# Side-chain choices in a minibinder for ribonuclease P protein

The starting design is a 63-residue minibinder that lays two helices across a helix, several strands and the adjoining loops of its target, the ribonuclease P protein component from Flavobacteriales. All structures and binding outcomes here are predicted rather than measured.

Target sequence: MPETPSFSFSKSERLKSKKLIEATFAAGQKFKAWPLVAKSMEAELPDDVRCQTLVSVSKRSFKRAVDRNRIKRLMREAWRLHKHTAYAALQKHEKQRALVLIYVGKELPTFEGMQASMQTLIAKMIEALEAPEPPQADPQNHG

Starting design: SEEERRKAELKASMQSFANYFRAFFERDVAANGGTDQLKRDASEAVKLAEDAFEELVRMLYGQ

Modelled complex:
Amino acid sequence: MPETPSFSFSKSERLKSKKLIEATFAAGQKFKAWPLVAKSMEAELPDDVRCQTLVSVSKRSFKRAVDRNRIKRLMREAWRLHKHTAYAALQKHEKQRALVLIYVGKELPTFEGMQASMQTLIAKMIEALEAPEPPQADPQNHG
Amino acid sequence: SEEERRKAELKASMQSFANYFRAFFERDVAANGGTDQLKRDASEAVKLAEDAFEELVRMLYGQ
Repeated sequence: MPETPSFSFSKSERLKSKKLIEATFAAGQKFKAWPLVAKSMEAELPDDVRCQTLVSVSKRSFKRAVDRNRIKRLMREAWRLHKHTAYAALQKHEKQRALVLIYVGKELPTFEGMQASMQTLIAKMIEALEAPEPPQADPQNHG
Repeated sequence: SEEERRKAELKASMQSFANYFRAFFERDVAANGGTDQLKRDASEAVKLAEDAFEELVRMLYGQ
């Protein structure tokens, strides 16, 4: 049966679980590709879902809703177009992930720039997925 | 309350993530001559991350 990459961003691919978002910030891996930063962690998701993704934009830096919605749309479009390489890697390693994407740029992005940053970010996430498991260290987290 | 505890833990995790970017950008500033403009850009990036985190907290815990 042919496997056609999906460019949709369906409800099942949206990260909405408060518990999972909190866990992702607490324990997720950190990634950056200016002007995008991300947290991502392994998660238990429905069998046909490789990744659940949430996007966020600063309200104080972009006070107009139209600008924030434009940035979010550009982030979702860039993810939609390029996620298939991330999904292929997740499938290969039999993993599923939660992903939080955050725009930290000061200016409105171009779509070309957003795509370039998204591709770089995805490449870093794939590289981390394929890296050898790091040695476990003793946590020194007492405050 | 339990909800207030979870909210506080989330905010602490978000602050830790913002501090990670500060450290990263400060290394980048030093590597590129440590100009005042580079230092301001790094500080603004951290502030933008913190602002985006505040919006997520509002989404999750209501306002």

Each variant is made from, and compared with, the best design so far, called the working design.

## Leu60 to Ala

Can alanine replace Leu60, which rests on target Lys18 and Ile21 from the binder's second helix? The variant is far inferior by the score and has no reliable pose. A methyl group is probably too short to cover these residues.

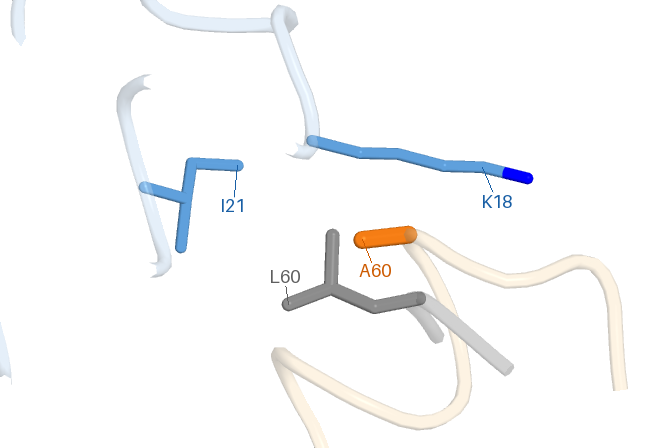
Leu60 to Ala beside target Lys18 and Ile21, with the old side chain gray, the new one orange and target residues blue. Here and below, any dashes link polar atoms that lie close in one sampled model; only those that persist from model to model count as bonds in the text.

## Arg6 to Lys

Arg6, in the binder's first helix, forms a salt bridge with target Glu22. Will lysine serve? By the score it is far inferior, and the binder's placement becomes uncertain. Since the charge is unchanged, arginine's reach and forked hydrogen-bonding group may be what matters.

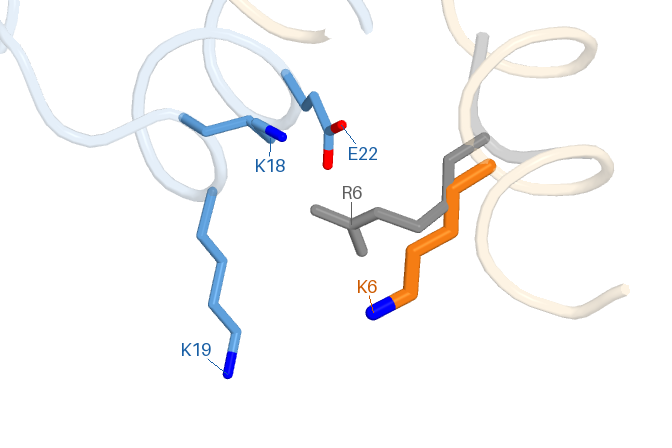
Arg6 to Lys near target Lys18, Lys19 and Glu22.

## Ala52 to Val

What does valine do at second-helix Ala52, which touches target Val57 and hydrogen-bonds through its backbone to Ser56? The score is about level, so alanine stays. Valine lies against target Ser56, Val57, Ser58 and Ile102, but neighboring contacts shift, perhaps offsetting the added packing.

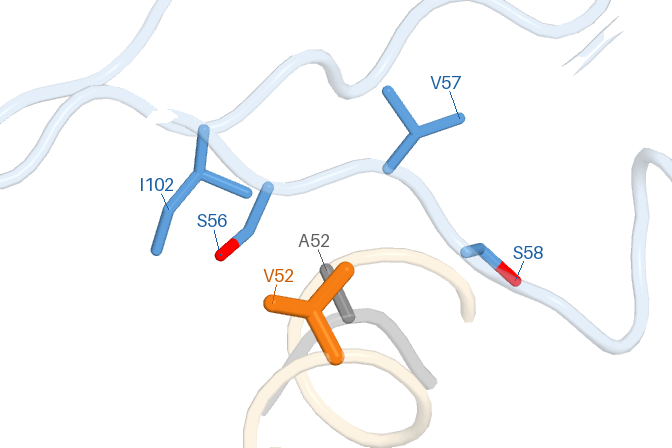
Ala52 to Val among target Ser56, Val57, Ser58 and Ile102.

## Leu10 to His

First-helix Leu10 leans on target Glu22 and Phe25. How does histidine compare? It proves far inferior by the score, with no dependable model of the complex. A rigid, polar ring likely fits this spot poorly.

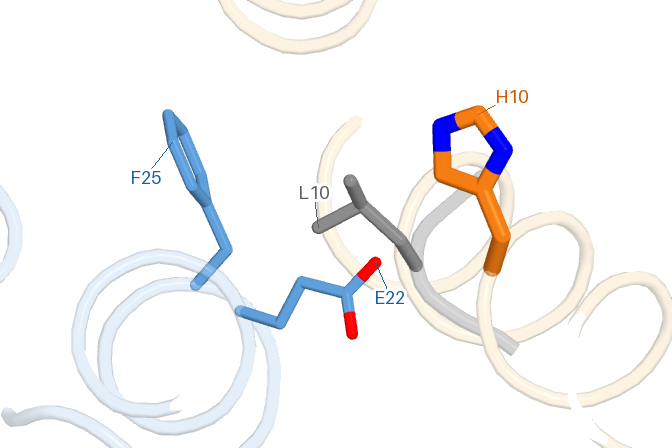
Leu10 to His beside target Glu22 and Phe25.

## Tyr20 to Trp

What if tryptophan replaces first-helix Tyr20, which touches target Lys30 and hydrogen-bonds to Lys32? This variant is superior by the score and becomes the working design. Tryptophan spans target Lys30, Phe31 and Lys32, while binder Asp28 gains a salt bridge to Lys32. The broader ring probably covers this strand more fully.

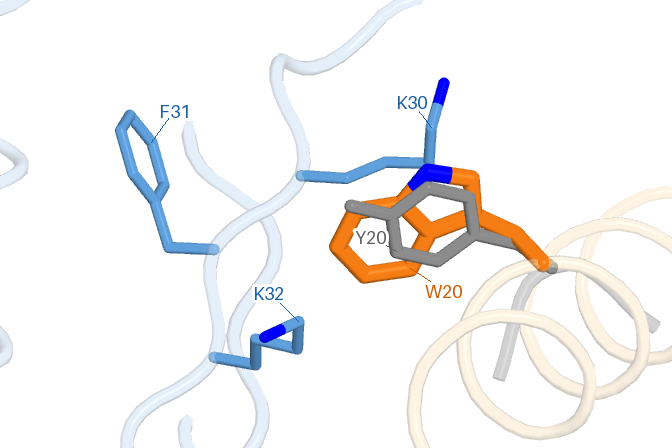
Tyr20 to Trp along target Lys30, Phe31 and Lys32.

## Leu56 to Ile

Second-helix Leu56 meets target Phe25 and Leu54. Does its isomer, isoleucine, fare differently? Superior by the score, the mutation is carried forward. Isoleucine keeps both contacts and adds target Ser56, while a salt bridge and a like-charge pairing with target Arg60 disappear. Branching nearer the backbone may suit this hydrophobic patch.

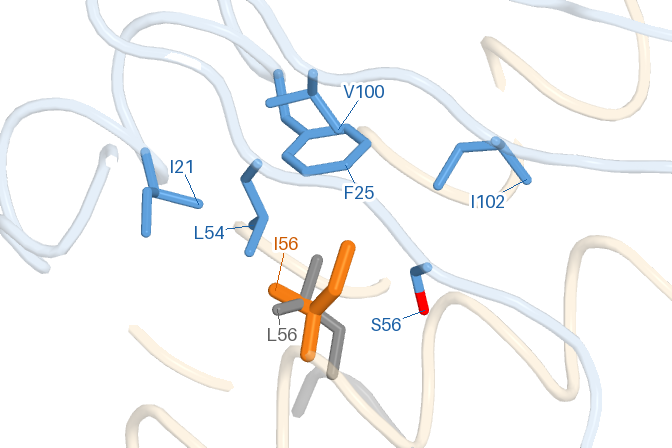
Leu56 to Ile with target residues including Phe25, Leu54 and Ser56.

## Ile56 to Phe

Can phenylalanine take over from binder Ile56 against target Phe25, Leu54 and Ser56? The result is far inferior by the score, and no convincing pose emerges. The ring is presumably too bulky for the space.

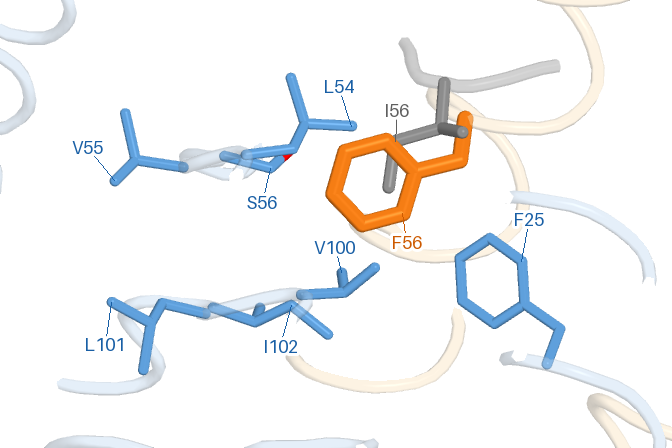
Ile56 to Phe near target Phe25, Leu54, Ser56 and Ile102.

## Ile56 to Gln

How does glutamine do in place of binder Ile56, facing the same three target residues? It is far inferior by the score, leaving the docking unresolved. Burying an amide is likely costly, so this site appears to select for both shape and hydrophobicity.

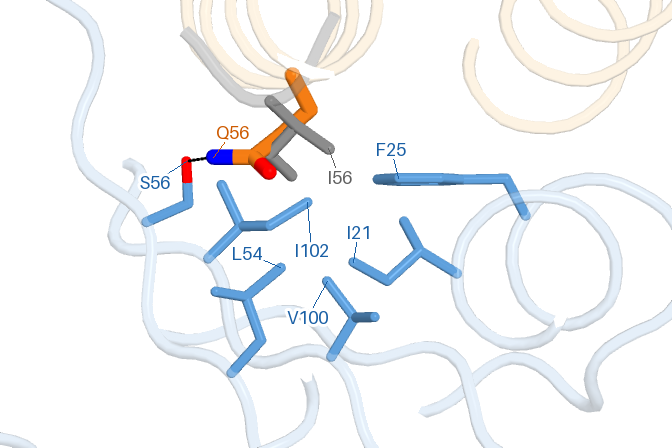
Ile56 to Gln near target Phe25, Leu54, Ser56 and Val100.

## Leu48 to Ala and Phe53 to Met

On the second helix, Leu48 touches target Ser61, Val104, Gly105 and Lys106, and Phe53 touches target Phe25 and Ile102. What happens with alanine and methionine in their places? The pair is superior by the score, and both join the working design. Ala48 retains only Val104, while Met53 keeps both partners. Less bulk or more flexibility may help the helix settle, but neither mutation can be credited alone.

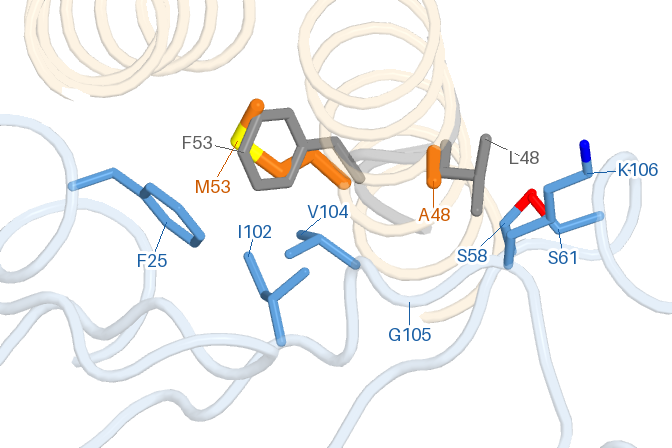
Leu48 to Ala and Phe53 to Met, with target residues including Phe25, Ile102 and Val104.

## Phe25 to Asp and Asp51 to Ser

The binder's own Phe25, on the first helix, touches target Trp34. Second-helix Asp51 sits against target Ser58 and Arg60, hydrogen-bonding to Ser58 and the backbone of Lys59 and Arg60. Will aspartate and serine, respectively, do as well? Together they are inferior by the score. Asp25 only grazes target Lys32, and Ser51 keeps the hydrogen bonds but loses the packing against Arg60. Either mutation could be responsible.

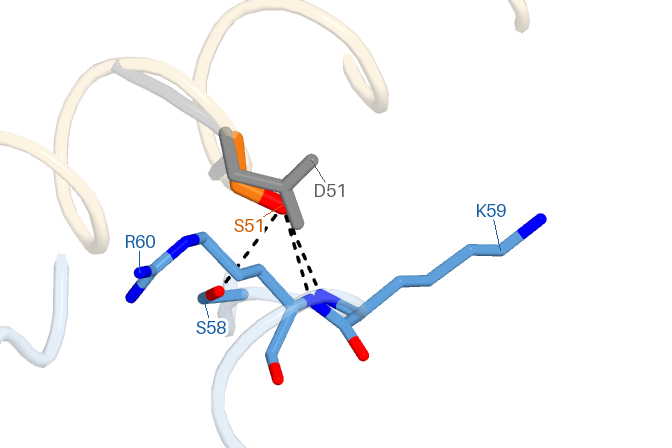
Asp51 to Ser beside target Ser58, Lys59 and Arg60.

## Ala52 to Asp

Binder Ala52 now nestles against target Ser56 and Val57. Does aspartate fit? By the score, this variant is far inferior. Aspartate adds contacts with target Ser58 and Ile102, including a hydrogen bond to the Ser58 backbone. Because the similarly sized valine is tolerated, buried charge is the likely cost.

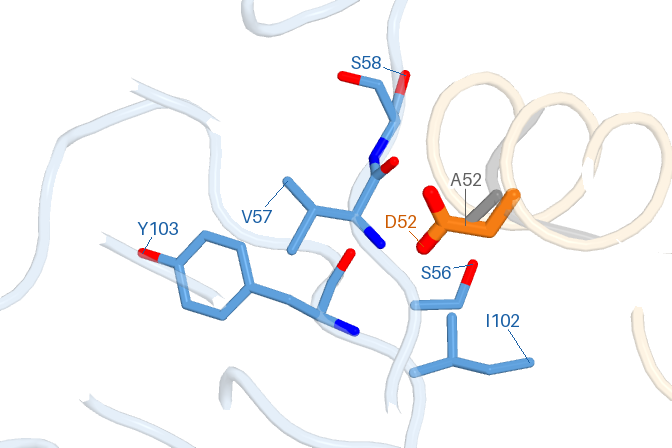
Ala52 to Asp among target Ser56, Val57, Ser58 and Ile102.

## Ser16 to Glu

What comes of glutamate at first-helix Ser16, which has no lasting target contact? The score hardly moves, and serine remains. Glutamate finds no steady partner either, which probably explains the tie.

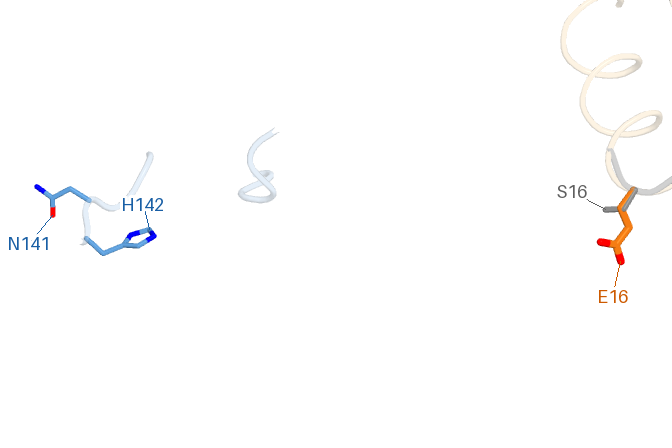
Ser16 to Glu with target Asn141 and His142.

## Leu60 to Gln

Can glutamine stand in for binder Leu60 against target Lys18 and Ile21? It is inferior by the score. Both contacts and the backbone hydrogen bond to Lys18 survive, though binder Met59 loses target Leu54. Glutamine seems to supply the reach that alanine lacks, but not leucine's nonpolar surface.

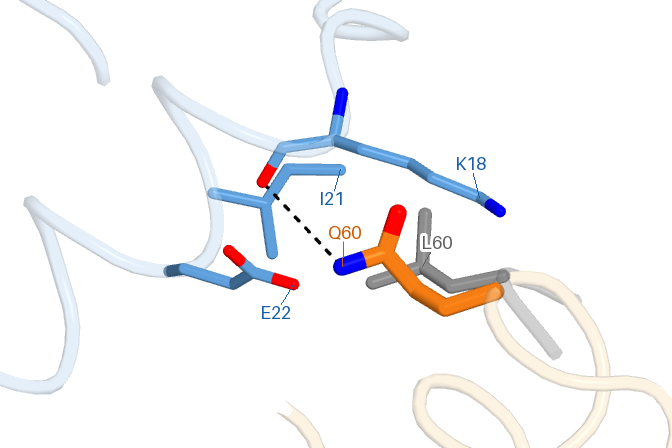
Leu60 to Gln beside target Lys18, Ile21 and Glu22.

## Gln63 to Glu

Gln63, at the binder's tail, makes no regular contact with the target. Does glutamate change anything? The two are comparable by the score, so glutamine stays. The new charge also goes unpaired, probably too distant to matter.

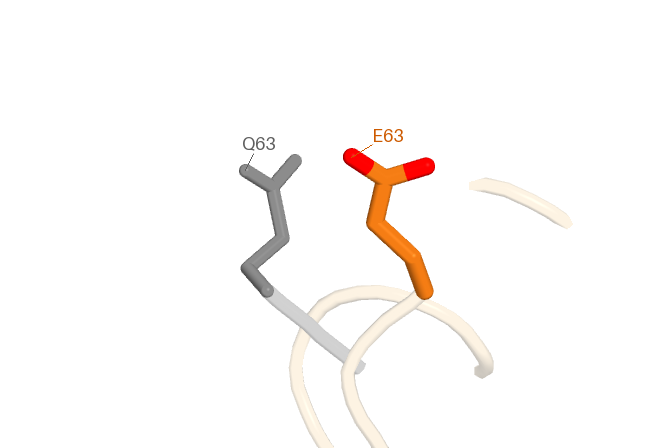
Gln63 to Glu, with the old binder overlaid on the new pose and no target residue close enough to draw.

## Ser13 to Asn

What about asparagine at first-helix Ser13, which touches target Phe25? The variant is roughly equal by the score and is not kept. Asparagine also reaches target Ala26, a contact that apparently adds little.

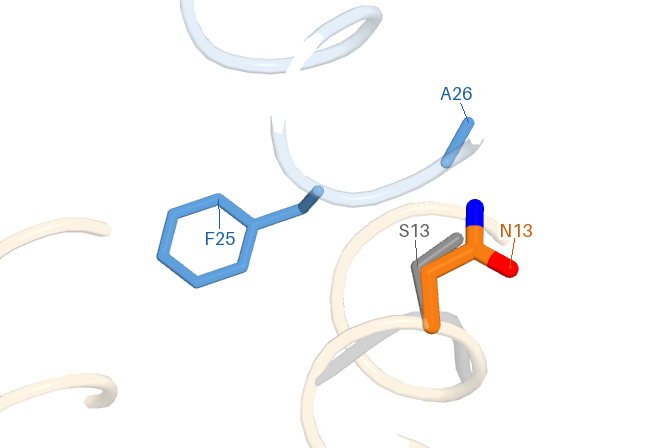
Ser13 to Asn beside target Phe25 and Ala26.

## Phe17 to Lys

First-helix Phe17 sits among target Phe25, Lys30, Val37, Ala38 and Lys39. Can lysine fill that space? It comes out far inferior by the score, without a trustworthy pose. The mutation probably sacrifices ring packing while bringing positive charge close to the target's lysines.

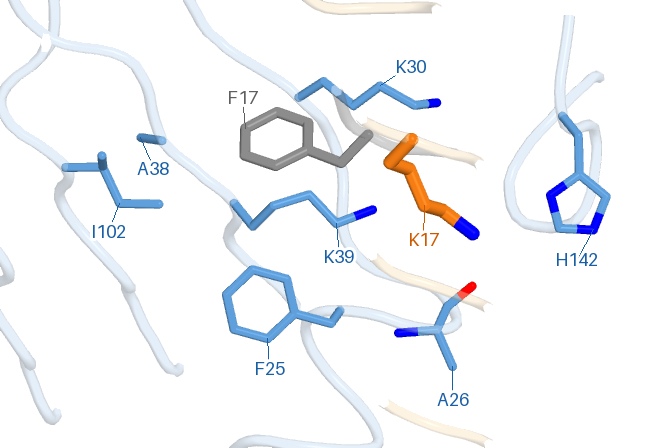
Phe17 to Lys, overlaid on the earlier design's pose, near target Phe25, Lys30, Ala38 and Lys39.

## Lys47 to Gly

How does glycine fare at second-helix Lys47, which has no stable target partner? The score is essentially unchanged, and lysine is retained. Glycine just brushes target Arg60, suggesting that this position contributes little.

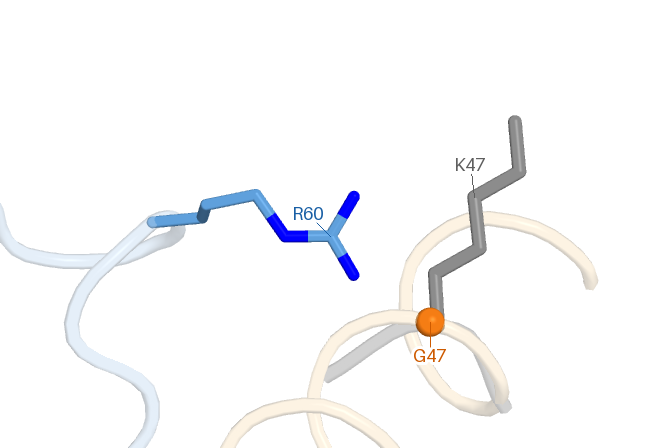
Lys47 to Gly near target Arg60.

## Phe25 to Leu

What if binder Phe25, resting on target Trp34, becomes leucine? The variant is superior by the score and takes over as the working design. Leucine itself makes no consistent target contact, while binder Phe21 gains target Val104 and binder Trp20 loses target Phe31. These contacts do not clearly explain the gain.

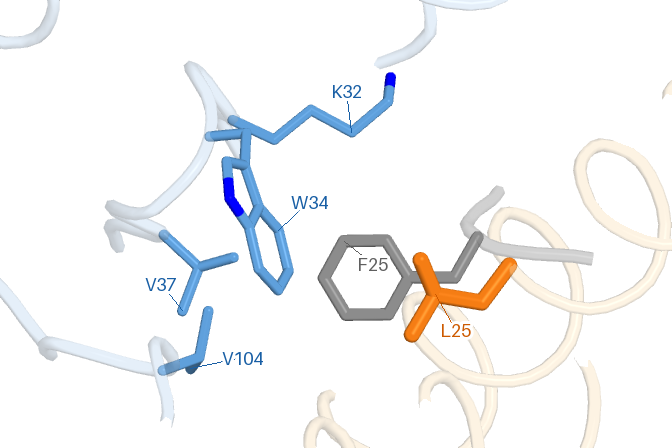
Binder Phe25 to Leu with target Lys32, Trp34, Val37 and Val104.

## What this target wants from a binder

The best design overall combines Tyr20 to Trp, Phe25 to Leu, Leu48 to Ala, Phe53 to Met and Leu56 to Ile. It is far superior to the start by the score, and its interface is predicted with confidence.

Final design: SEEERRKAELKASMQSFANWFRAFLERDVAANGGTDQLKRDASEAVKAAEDAMEEIVRMLYGQ

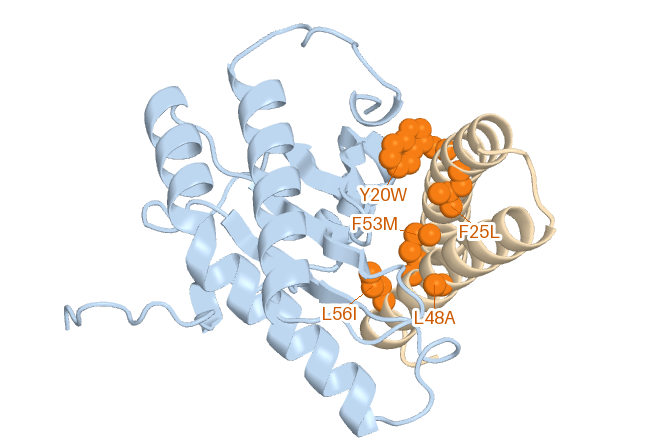
The whole final complex, with the target pale blue, the binder pale orange and the mutated side chains as orange spheres.

The predictions favor a closely fitted hydrophobic face over target Phe25 and the neighboring helix and strand surfaces. On the binder, that means leucine at 10 and 60, phenylalanine at 17, tryptophan at 20 and isoleucine at 56. More bulk is not always preferred: leucine outranks phenylalanine at binder position 25, and Ala48 with Met53 is favored as a pair.

Around this face, the predictions favor binder Arg6 opposite target Glu22 and a small, uncharged residue at 52. Binder Asp51 hydrogen-bonds to the target loop from Ser58 to Arg60, though its separate contribution is untested. Binder positions 13, 16, 47 and 63 tolerate the mutations tried.

The binder changes to avoid, by these predictions, are lysine at 6 or 17, aspartate at 52, polar replacements at 10, 56 or 60, a bulky ring at 56 and a shortened side chain at 60.